# Reworking a nanobody against a DUF1670 protein

The target was a DUF1670 domain-containing protein from Bacillota, possibly just one domain of it: MNQVFRKHGAPGLYHDIGPSISHKAWIVSIYLEYKTYSEIARTTRHSTTSIKRYIMDFARVVLCIQKGLSLTETAHIAGISERLAREYAGLYLRYNTPEHAERLQDLITKASRNVAGQEQKGGLAVS

The starting binder was a 113-residue nanobody: QVQLQESGGGLVQAGGSLRLSCAASGNTDSIEIMGWYRQAPGKEREFVAAITREGHTAYADSVKGRFTISRDNAKNTVYLQMNSLKPEDTAVYYCASELGTYWGQGTQVTVSS

Predicted starting complex, target first:
Amino acid sequence: MNQVFRKHGAPGLYHDIGPSISHKAWIVSIYLEYKTYSEIARTTRHSTTSIKRYIMDFARVVLCIQKGLSLTETAHIAGISERLAREYAGLYLRYNTPEHAERLQDLITKASRNVAGQEQKGGLAVS
Amino acid sequence: QVQLQESGGGLVQAGGSLRLSCAASGNTDSIEIMGWYRQAPGKEREFVAAITREGHTAYADSVKGRFTISRDNAKNTVYLQMNSLKPEDTAVYYCASELGTYWGQGTQVTVSS
């Protein structure tokens, strides 16, 4: 039987050392490898709604890093734990390569539109 | 638990180069990401560059191609090589670990025209 995830390993099951990344970070990494939402949903047994939320949270972390925010500020703004924010930051640095630039730019663009929408609701961003 | 100490700042003419260093001490086994931020007078702090323990890097667009971050894990030290400096690079440069969980005191870089 061919091992579909042998090199990257799905979180948890057989390496018993505790995975070094969360299931959310794992899902985001699959997306950064140019998988579709449908492929990710089937593989990970997560809804496309949840996958899209994780990917948007990752993109917000990237925007916060680019704005120079601290880990604590980034986690607060993205609405996630500091541990997850650090995992997402690590993914950004790992995938900040020419090979992944198109997908990263798409995420950043989508996240920028979301932030702009929140500004129209009247919230003042931290300057 | 983690102390960060910057060095290498100073005054340099536009087009010149500087190399910043940041040595980490204390509980350094917990440090995965080290990096540099900067703050110019009257401006918000901005990201400059970061590097993971494995050597993956990211740069702000304003410095890409001119600045290079590197890391010596055995010395727990991160470096920022700054080339082709511009007056707009004038700022206090801060070393940070874990995207700002720990901060150094900052080192002044001044680029004269």
């Amino acid at each position: 039987m061919n091992q579909v995830f042998r090199k990257h390993g799905a979180p948890g099951l057989y390496h018993d050392i505790g995975p070094s990344i969360s299931h959310k970070a794992w899902i985001v990494s699959i997306y950064l490898e140019y998988k579709t939402y449908s492929e990710i949903a089937r593989t990970t047994r997560h809804s496309t709604t949840s996958i899209k939320r994780y990917i948007m949270d990752f993109a917000r972390v990237v925007l916060c890093i680019q704005k120079g925010l601290s880990l604590t500020e980034t986690a607060h703004i993205a609405g996630i734990s500091e541990r997850l924010a650090r995992e997402y930051a690590g993914l950004y640095l790992r995938y900040n390569t020419p090979e992944h630039a198109e997908r990263l730019q798409d995420l950043i663009t989508k996240a920028s539109r979301n932030v702009a929408g929140q500004e129209q609701k009247g919230g003042l961003a931290v300057s | 638990q983690v102390q960060l100490q910057e060095s290498g700042g100073g005054l340099v003419q536009a087009g010149g180069s500087l190399r910043l260093s940041c040595a980490a001490s204390g509980n350094t086994d917990s440090i995965e990401i080290m990096g540099w931020y900067r703050q110019a007078p009257g401006k918000e702090r901005e990201f400059v560059a970061a590097i993971t323990r494995e050597g993956h890097t990211a740069y702000a667009d304003s410095v890409k191609g001119r600045f290079t971050i590197s890391r010596d894990n055995a010395k727990n030290t991160v470096y920022l090589q700054m080339n082709s400096l511009k007056p707009e690079d004038t700022a206090v440069y801060y070393c940070a670990s874990e995207l700002g969980t720990y901060w150094g005191q900052g080192t002044q870089v001044t680029v004269s025209s």

The site was mostly helical, formed by target residues from I65 to E73 and from R86 to N96. The nanobody's framework residues Y37 and F47 lay against the first stretch, CDR1 and CDR2 met the second, and CDR3 reached both. Numbering is sequential along each chain and follows no antibody scheme.

The binding verdicts rest on modelled interfaces, so structures and outcomes alike were computed, not measured. Each design was built on the best one so far, called the parent.

## Design 1: T57V and T101L

Binder T57 only grazed target L93 and N96, as binder T101 did target L71. Applied to the parent, T57V and T101L were predicted to be roughly binding-neutral, and neither was kept. Both new side chains stayed peripheral, probably burying too little surface to profit from being more hydrophobic.

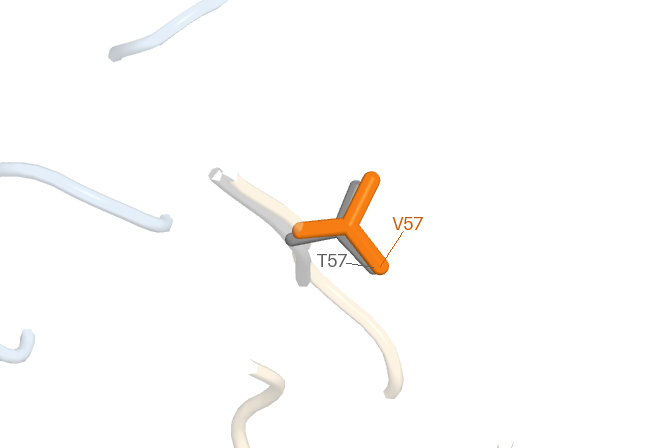
T57V is shown with the old side chain gray and the new one orange, while target residues, blue in close-ups, lie too far away to be drawn. These views use one predicted model apiece and draw its polar contacts as dashes; the text counts only contacts that most of the models share.

## Design 2: A50F and T57W

Binder A50 and T57, both in CDR2, lightly brushed target L93. Compared with the parent, A50F with T57W was predicted to reduce affinity, and the pair was dropped. No reliable binding pose emerged. The added bulk may have been hard to accommodate, though neither ring could be singled out.

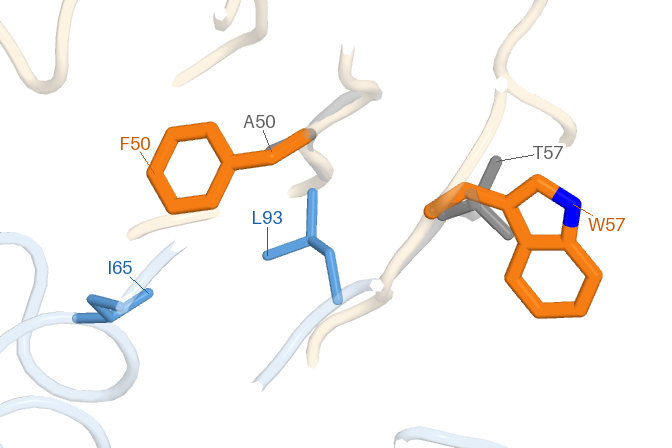
T57W and A50F are laid onto the parent's pose beside target I65 and L93.

## Design 3: G100K

Binder G100, in CDR3, had no lasting contact with the target. Predicted affinity following G100K came out lower, so glycine stayed. The complex was too uncertain to explain why, although the loop may need glycine's small size or backbone freedom.

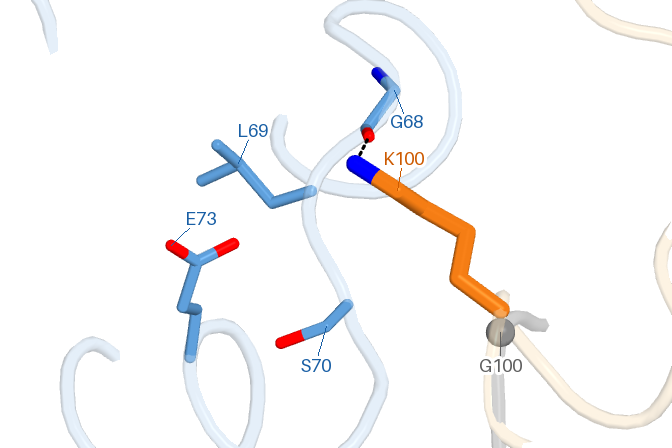
G100K is shown near target G68, L69, S70 and E73.

## Design 4: H56D and E98D

Binder H56 rested against target L93 and R94, while binder E98 formed a salt bridge with target R86. The H56D and E98D variant's modelled affinity stayed about level with that of the parent, which was retained. D56 kept both contacts and added a salt bridge to target R94, but D98 only skimmed target L71 and R86. Gain and loss may have cancelled.

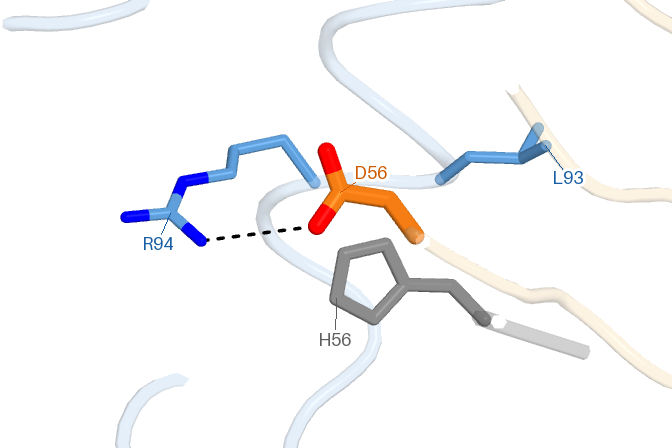
H56D is shown with target L93 and R94.

## Design 5: E98D

Alone, E98D shortened the binder's acidic partner for target R86 by one methylene. With this replacement, engagement was expected to be enhanced, and the design became the parent. D98 held the salt bridge and also packed against the arginine, perhaps because the shorter side chain allowed a snugger approach. In hindsight, H56D had apparently offset this benefit despite forming a salt bridge of its own.

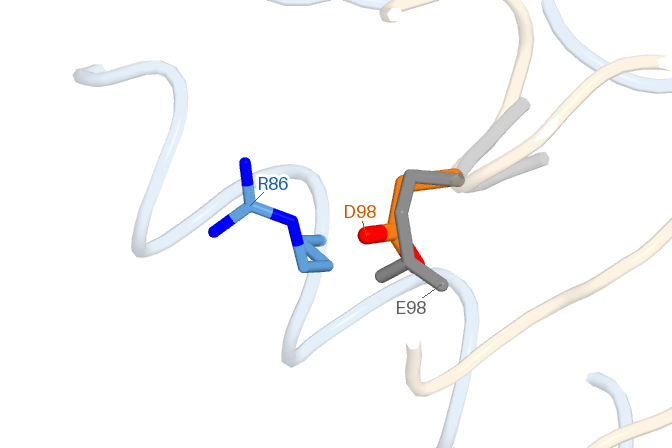
E98D is shown with target R86.

## Design 6: T52I and D98Y

Binder T52 leaned on target L93, and binder D98 paired with target R86. Applied together, T52I and D98Y strongly disfavored predicted binding and were discarded. The nanobody could not be placed with confidence. Losing the charge opposite the arginine was a plausible cause, but the isoleucine may have contributed.

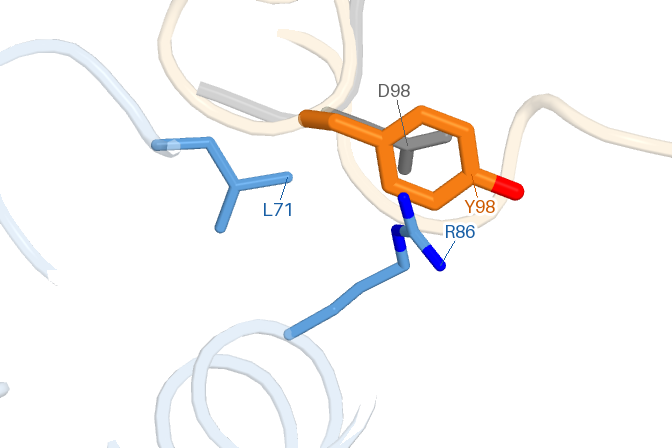
D98Y is laid onto the parent's pose beside target L71 and R86.

## Design 7: H56W and L99I

Binder H56 touched target L93 and R94. Binder L99 nestled among target I65, L71 and A89, sharing a backbone-to-backbone hydrogen bond with L71. Relative to the parent, H56W with L99I was predicted to reduce affinity, and was not adopted. All those contacts survived, so they did not explain the loss. Side-chain shape may have mattered even with the same partners.

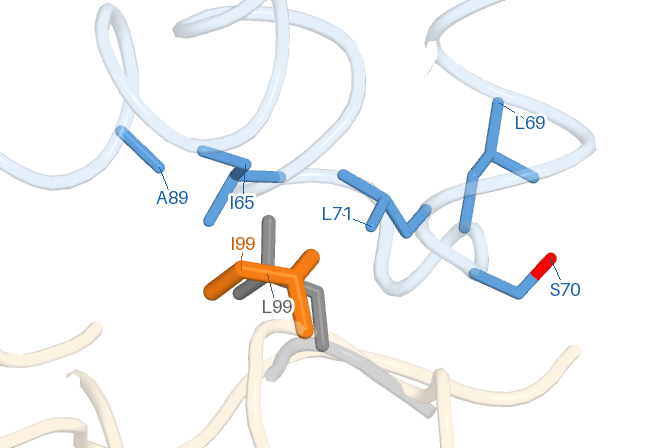
L99I is shown among target I65, L69, S70, L71 and A89.

## Design 8: I33V and H56N

Binder I33, in CDR1, covered target A89, and binder H56 lay on target L93 and R94. Computed affinity following I33V and H56N was far lower, leaving the parent in place. No dependable pose was found. Both replacements were smaller and may have loosened the packing along the target helix.

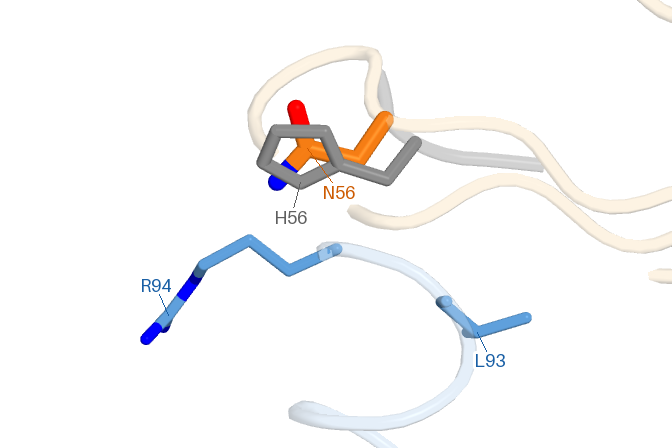
H56N is shown with target L93 and R94.

## Design 9: H56Q and D98Y

These replacements removed the binder's histidine from target L93 and R94, and its aspartate from target R86. The variant's predicted affinity sank far below the parent's, and it was set aside. Its pose was unresolved. Sharing D98Y with design 6 cast suspicion on the tyrosine, although that replacement was not isolated.

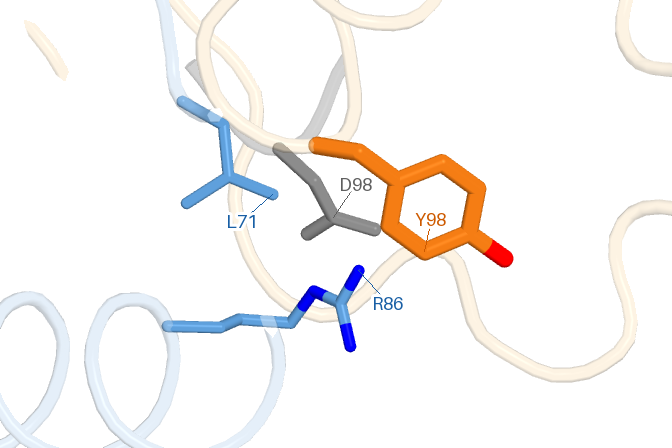
D98Y is superimposed on the parent's pose with target L71 and R86.

## Design 10: T52L and L99N

Binder T52 contacted target L93, while binder L99 occupied the hydrophobic patch of target I65, L71 and A89. On taking T52L and L99N, the binder was expected to engage far more weakly, so neither was retained. No convincing complex formed in the model. A polar amide would probably suit that patch poorly, though T52L could share the blame.

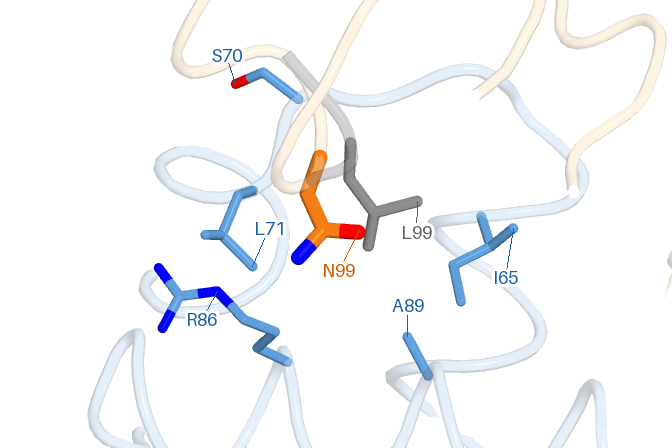
L99N is laid onto the parent's pose among target I65, S70, L71, R86 and A89.

## Design 11: I33L and H56I

Binder I33 sat on target A89, and binder H56 on target L93 and R94. Introduced into the parent, I33L and H56I heavily disfavored modelled binding and were rejected. The nanobody's placement became uncertain. Both new residues were hydrophobic, suggesting that greasiness alone was not enough along this helix.

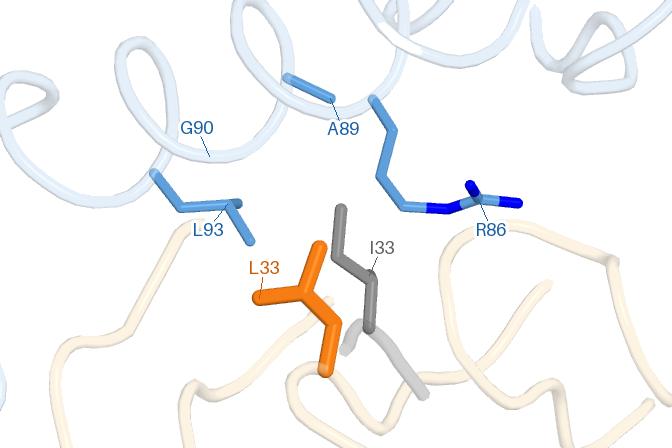
I33L is shown with target R86, A89, G90 and L93.

## Design 12: I33V and T101S

Binder I33 pressed on target A89, whereas binder T101 scarcely reached target L71 and R86. Compared with the parent, I33V with T101S was predicted to reduce affinity sharply, and the pair went no further. Each replacement removed just a methyl group, yet no trustworthy pose remained. I33V had also featured in design 8, hinting that the full isoleucine mattered.

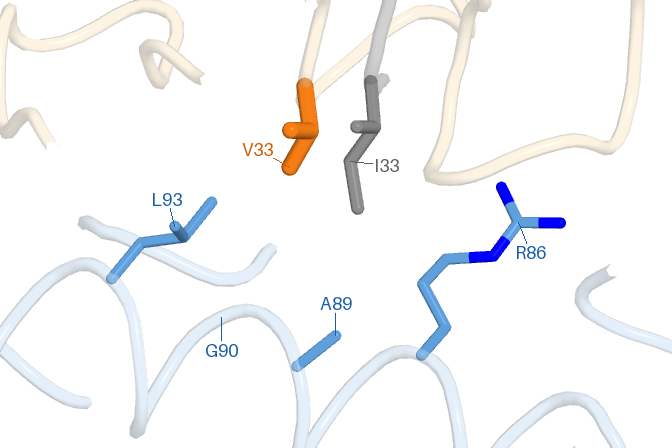
I33V is shown with target R86, A89, G90 and L93.

## Design 13: A50F and T57H

Binder A50 grazed target L93, and in this parent the backbone of binder T57 hydrogen-bonded to target N96. Predicted affinity following A50F and T57H turned out far higher, making this the new parent.

F50 reached target I65, H57 preserved the backbone bond, and binder Y37 gained a hydrogen bond to the backbone of target L69. The phenyl ring plausibly filled space that alanine had left empty. A50F had fared poorly in design 2, however, so the difference presumably lay in histidine versus tryptophan at 57, in the arrival of D98, or in both.

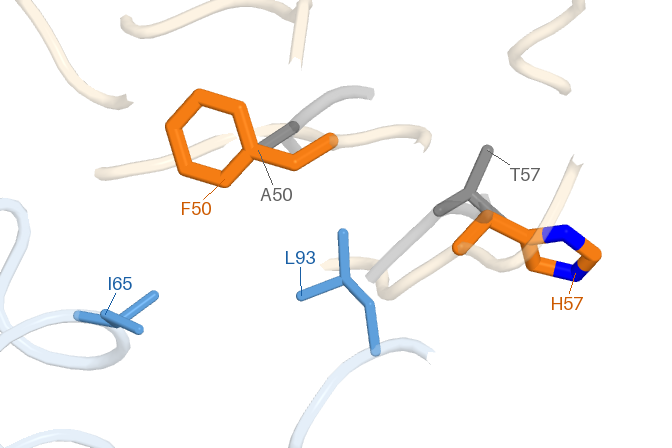
T57H and A50F are shown with target I65 and L93.

## Design 14: I33T and H57M

Binder I33 met target A89, and binder H57 bonded through its backbone to target N96. The I33T and H57M variant's computed affinity fell far below the parent's, and it was abandoned. It had no well-defined pose. Methionine could in principle make the same backbone bond, so the smaller, polar threonine was the likelier culprit, though unproven.

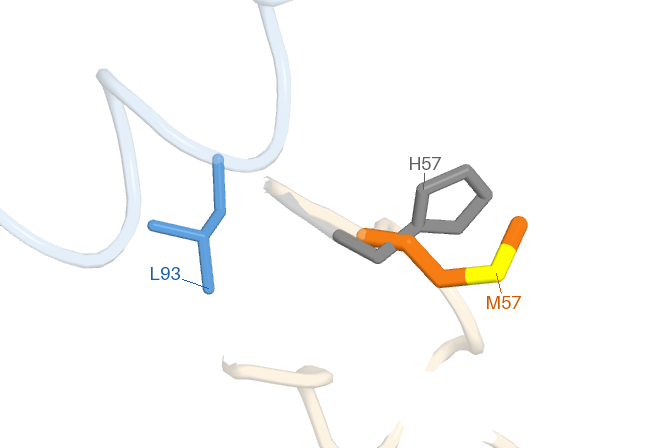
H57M is laid onto the parent's pose near target L93.

## Design 15: F50Y and L99F

Binder F50 and L99 both touched target I65, with L99 also against target L71 and A89. With F50Y and L99F, engagement was expected to be severely impaired, and the parent stood. The model gave no secure placement. Enlarging two side chains that converged on one target residue may have overcrowded the patch.

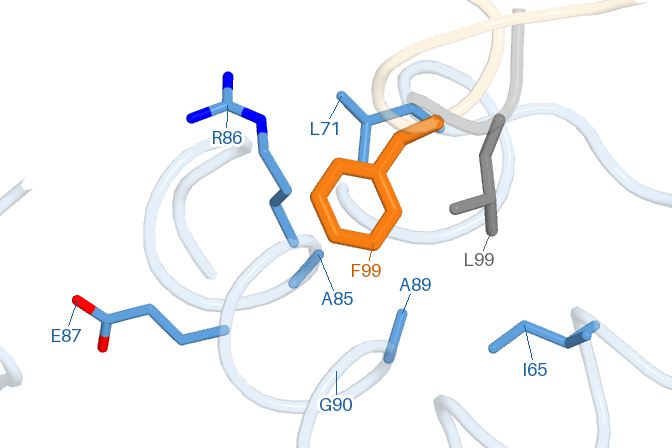
L99F is laid onto the parent's pose among target I65, L71, A85, R86, E87, A89 and G90.

## Design 16: T101D

Binder T101 made only glancing contact with target L71. Applied alone, T101D strongly disfavored predicted binding and was not carried forward. No reliable pose remained, and so slight a contact did not explain the loss. Since leucine had been tolerated in design 1, the charge may have been at fault, perhaps disturbing CDR3 near binder D98.

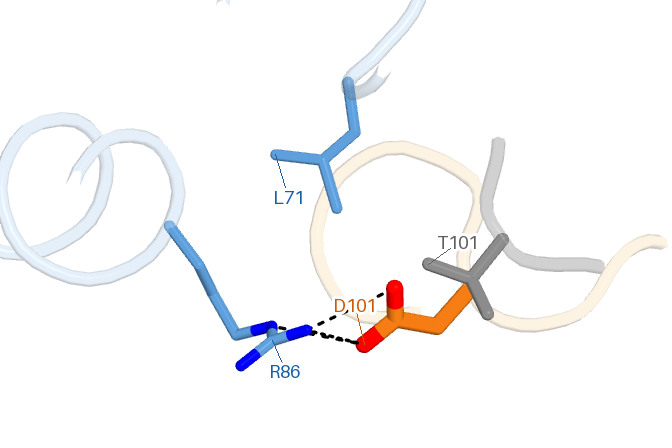
T101D is shown with target L71 and R86.

## Design 17: T52N and A58I

Binder T52 lay against target L93, and binder A58 against target Y92 and L93. Compared with the parent, T52N with A58I was predicted to enhance affinity, and both were carried forward.

I58 spanned target Y92, L93 and N96. N52 largely withdrew from target L93, which binder I33 now reached. Meanwhile binder F50 lost its packing against target I65, as did binder L99 against target A89. Fuller coverage by isoleucine may have outweighed those losses, but neither replacement was tested alone.

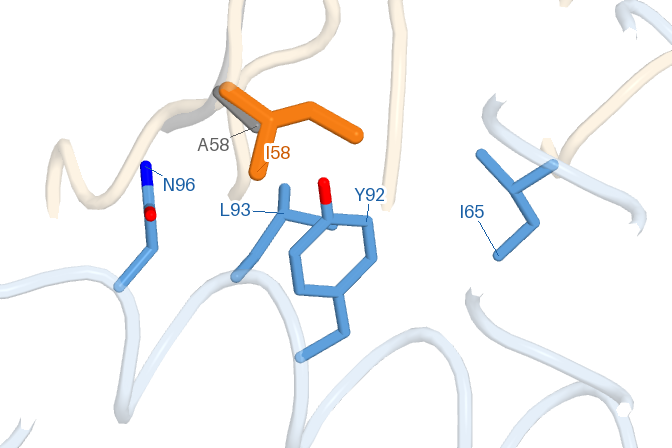
A58I is shown with target I65, Y92, L93 and N96.

## Design 18: I33M and D98G

Binder I33 now covered target A89 and L93, while binder D98 only brushed target L71 and R86. Modelled affinity following I33M and D98G was far lower, so the parent was kept. The nanobody adopted a different pose, with M33 against target Q66 and the G98 backbone hydrogen-bonded to target Y92. Two more flexible residues may have stopped supporting the original arrangement.

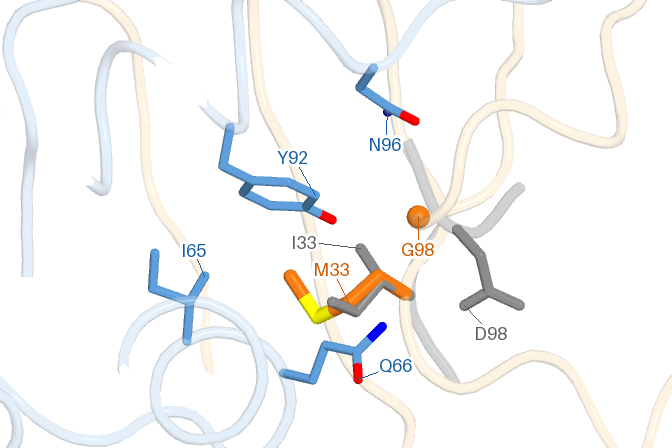
I33M and D98G are shown with target I65, Q66, Y92 and N96, with the parent laid onto the new pose.

## Design 19: L99R

Binder L99 packed against target I65 and L71 and shared a backbone hydrogen bond with the latter. The L99R variant's predicted affinity dropped far below the parent's, and leucine stayed. Arginine kept those contacts and added hydrogen bonds to target T74 and the backbones of target L69 and S70. These probably failed to repay the cost of stripping water from a charged group beside a hydrophobic patch.

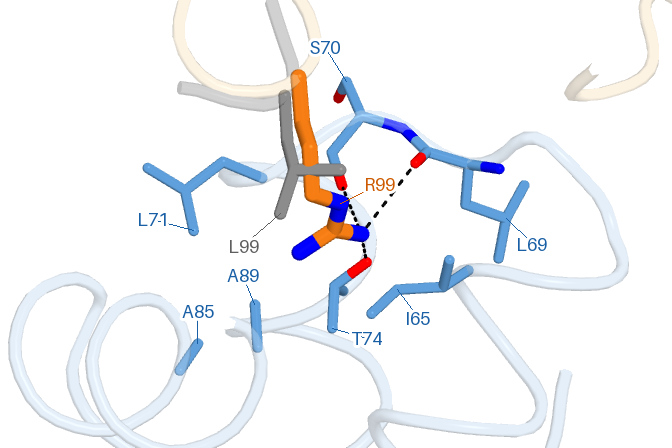
L99R is shown among target I65, L69, S70, L71, T74, A85 and A89.

## A50F, T52N, T57H, A58I and E98D together

Design 17 was the best overall, with a confidently modelled interface and far better predicted binding than the start. Its sequence was: QVQLQESGGGLVQAGGSLRLSCAASGNTDSIEIMGWYRQAPGKEREFVAFINREGHHIYADSVKGRFTISRDNAKNTVYLQMNSLKPEDTAVYYCASDLGTYWGQGTQVTVSS

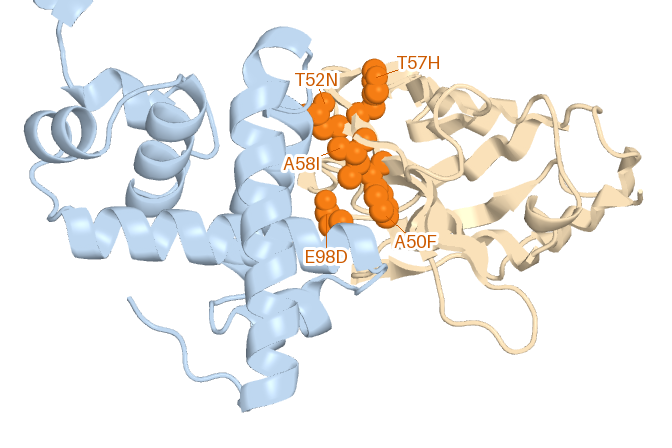
The whole final complex is shown with the target pale blue, the binder pale orange and the side chains that differ from the start as orange spheres.

## What this target wants from a binder

The predictions favored closely fitted packing on two hydrophobic patches. At target I65 and L71, they preferred leucine at binder position 99, secured by its backbone hydrogen bond. The binder's framework completed that side: F47 met target Q66, Y37 engaged target G68 and the L69 backbone, and R45 bonded to the target's G68 backbone and formed a salt bridge with its E73. These framework residues were never varied.

Around target L93, the predictions favored isoleucine at binder positions 33 and 58 and histidine at 56, with the backbone of 57 bonded to target N96. The binder's F50 with H57, and N52 with I58, were supported only as pairs. Aspartate was preferred at binder position 98, although its salt bridge to target R86 did not persist in the final model.

The models argued against a binder lysine at 100, aspartate at 101 or arginine at 99, each unfavorable alone. Every design that replaced binder I33 or L99, or removed the acid at 98, also lost predicted affinity, though mostly alongside a second replacement. Extra hydrogen bonds or salt bridges did not by themselves ensure better predicted binding.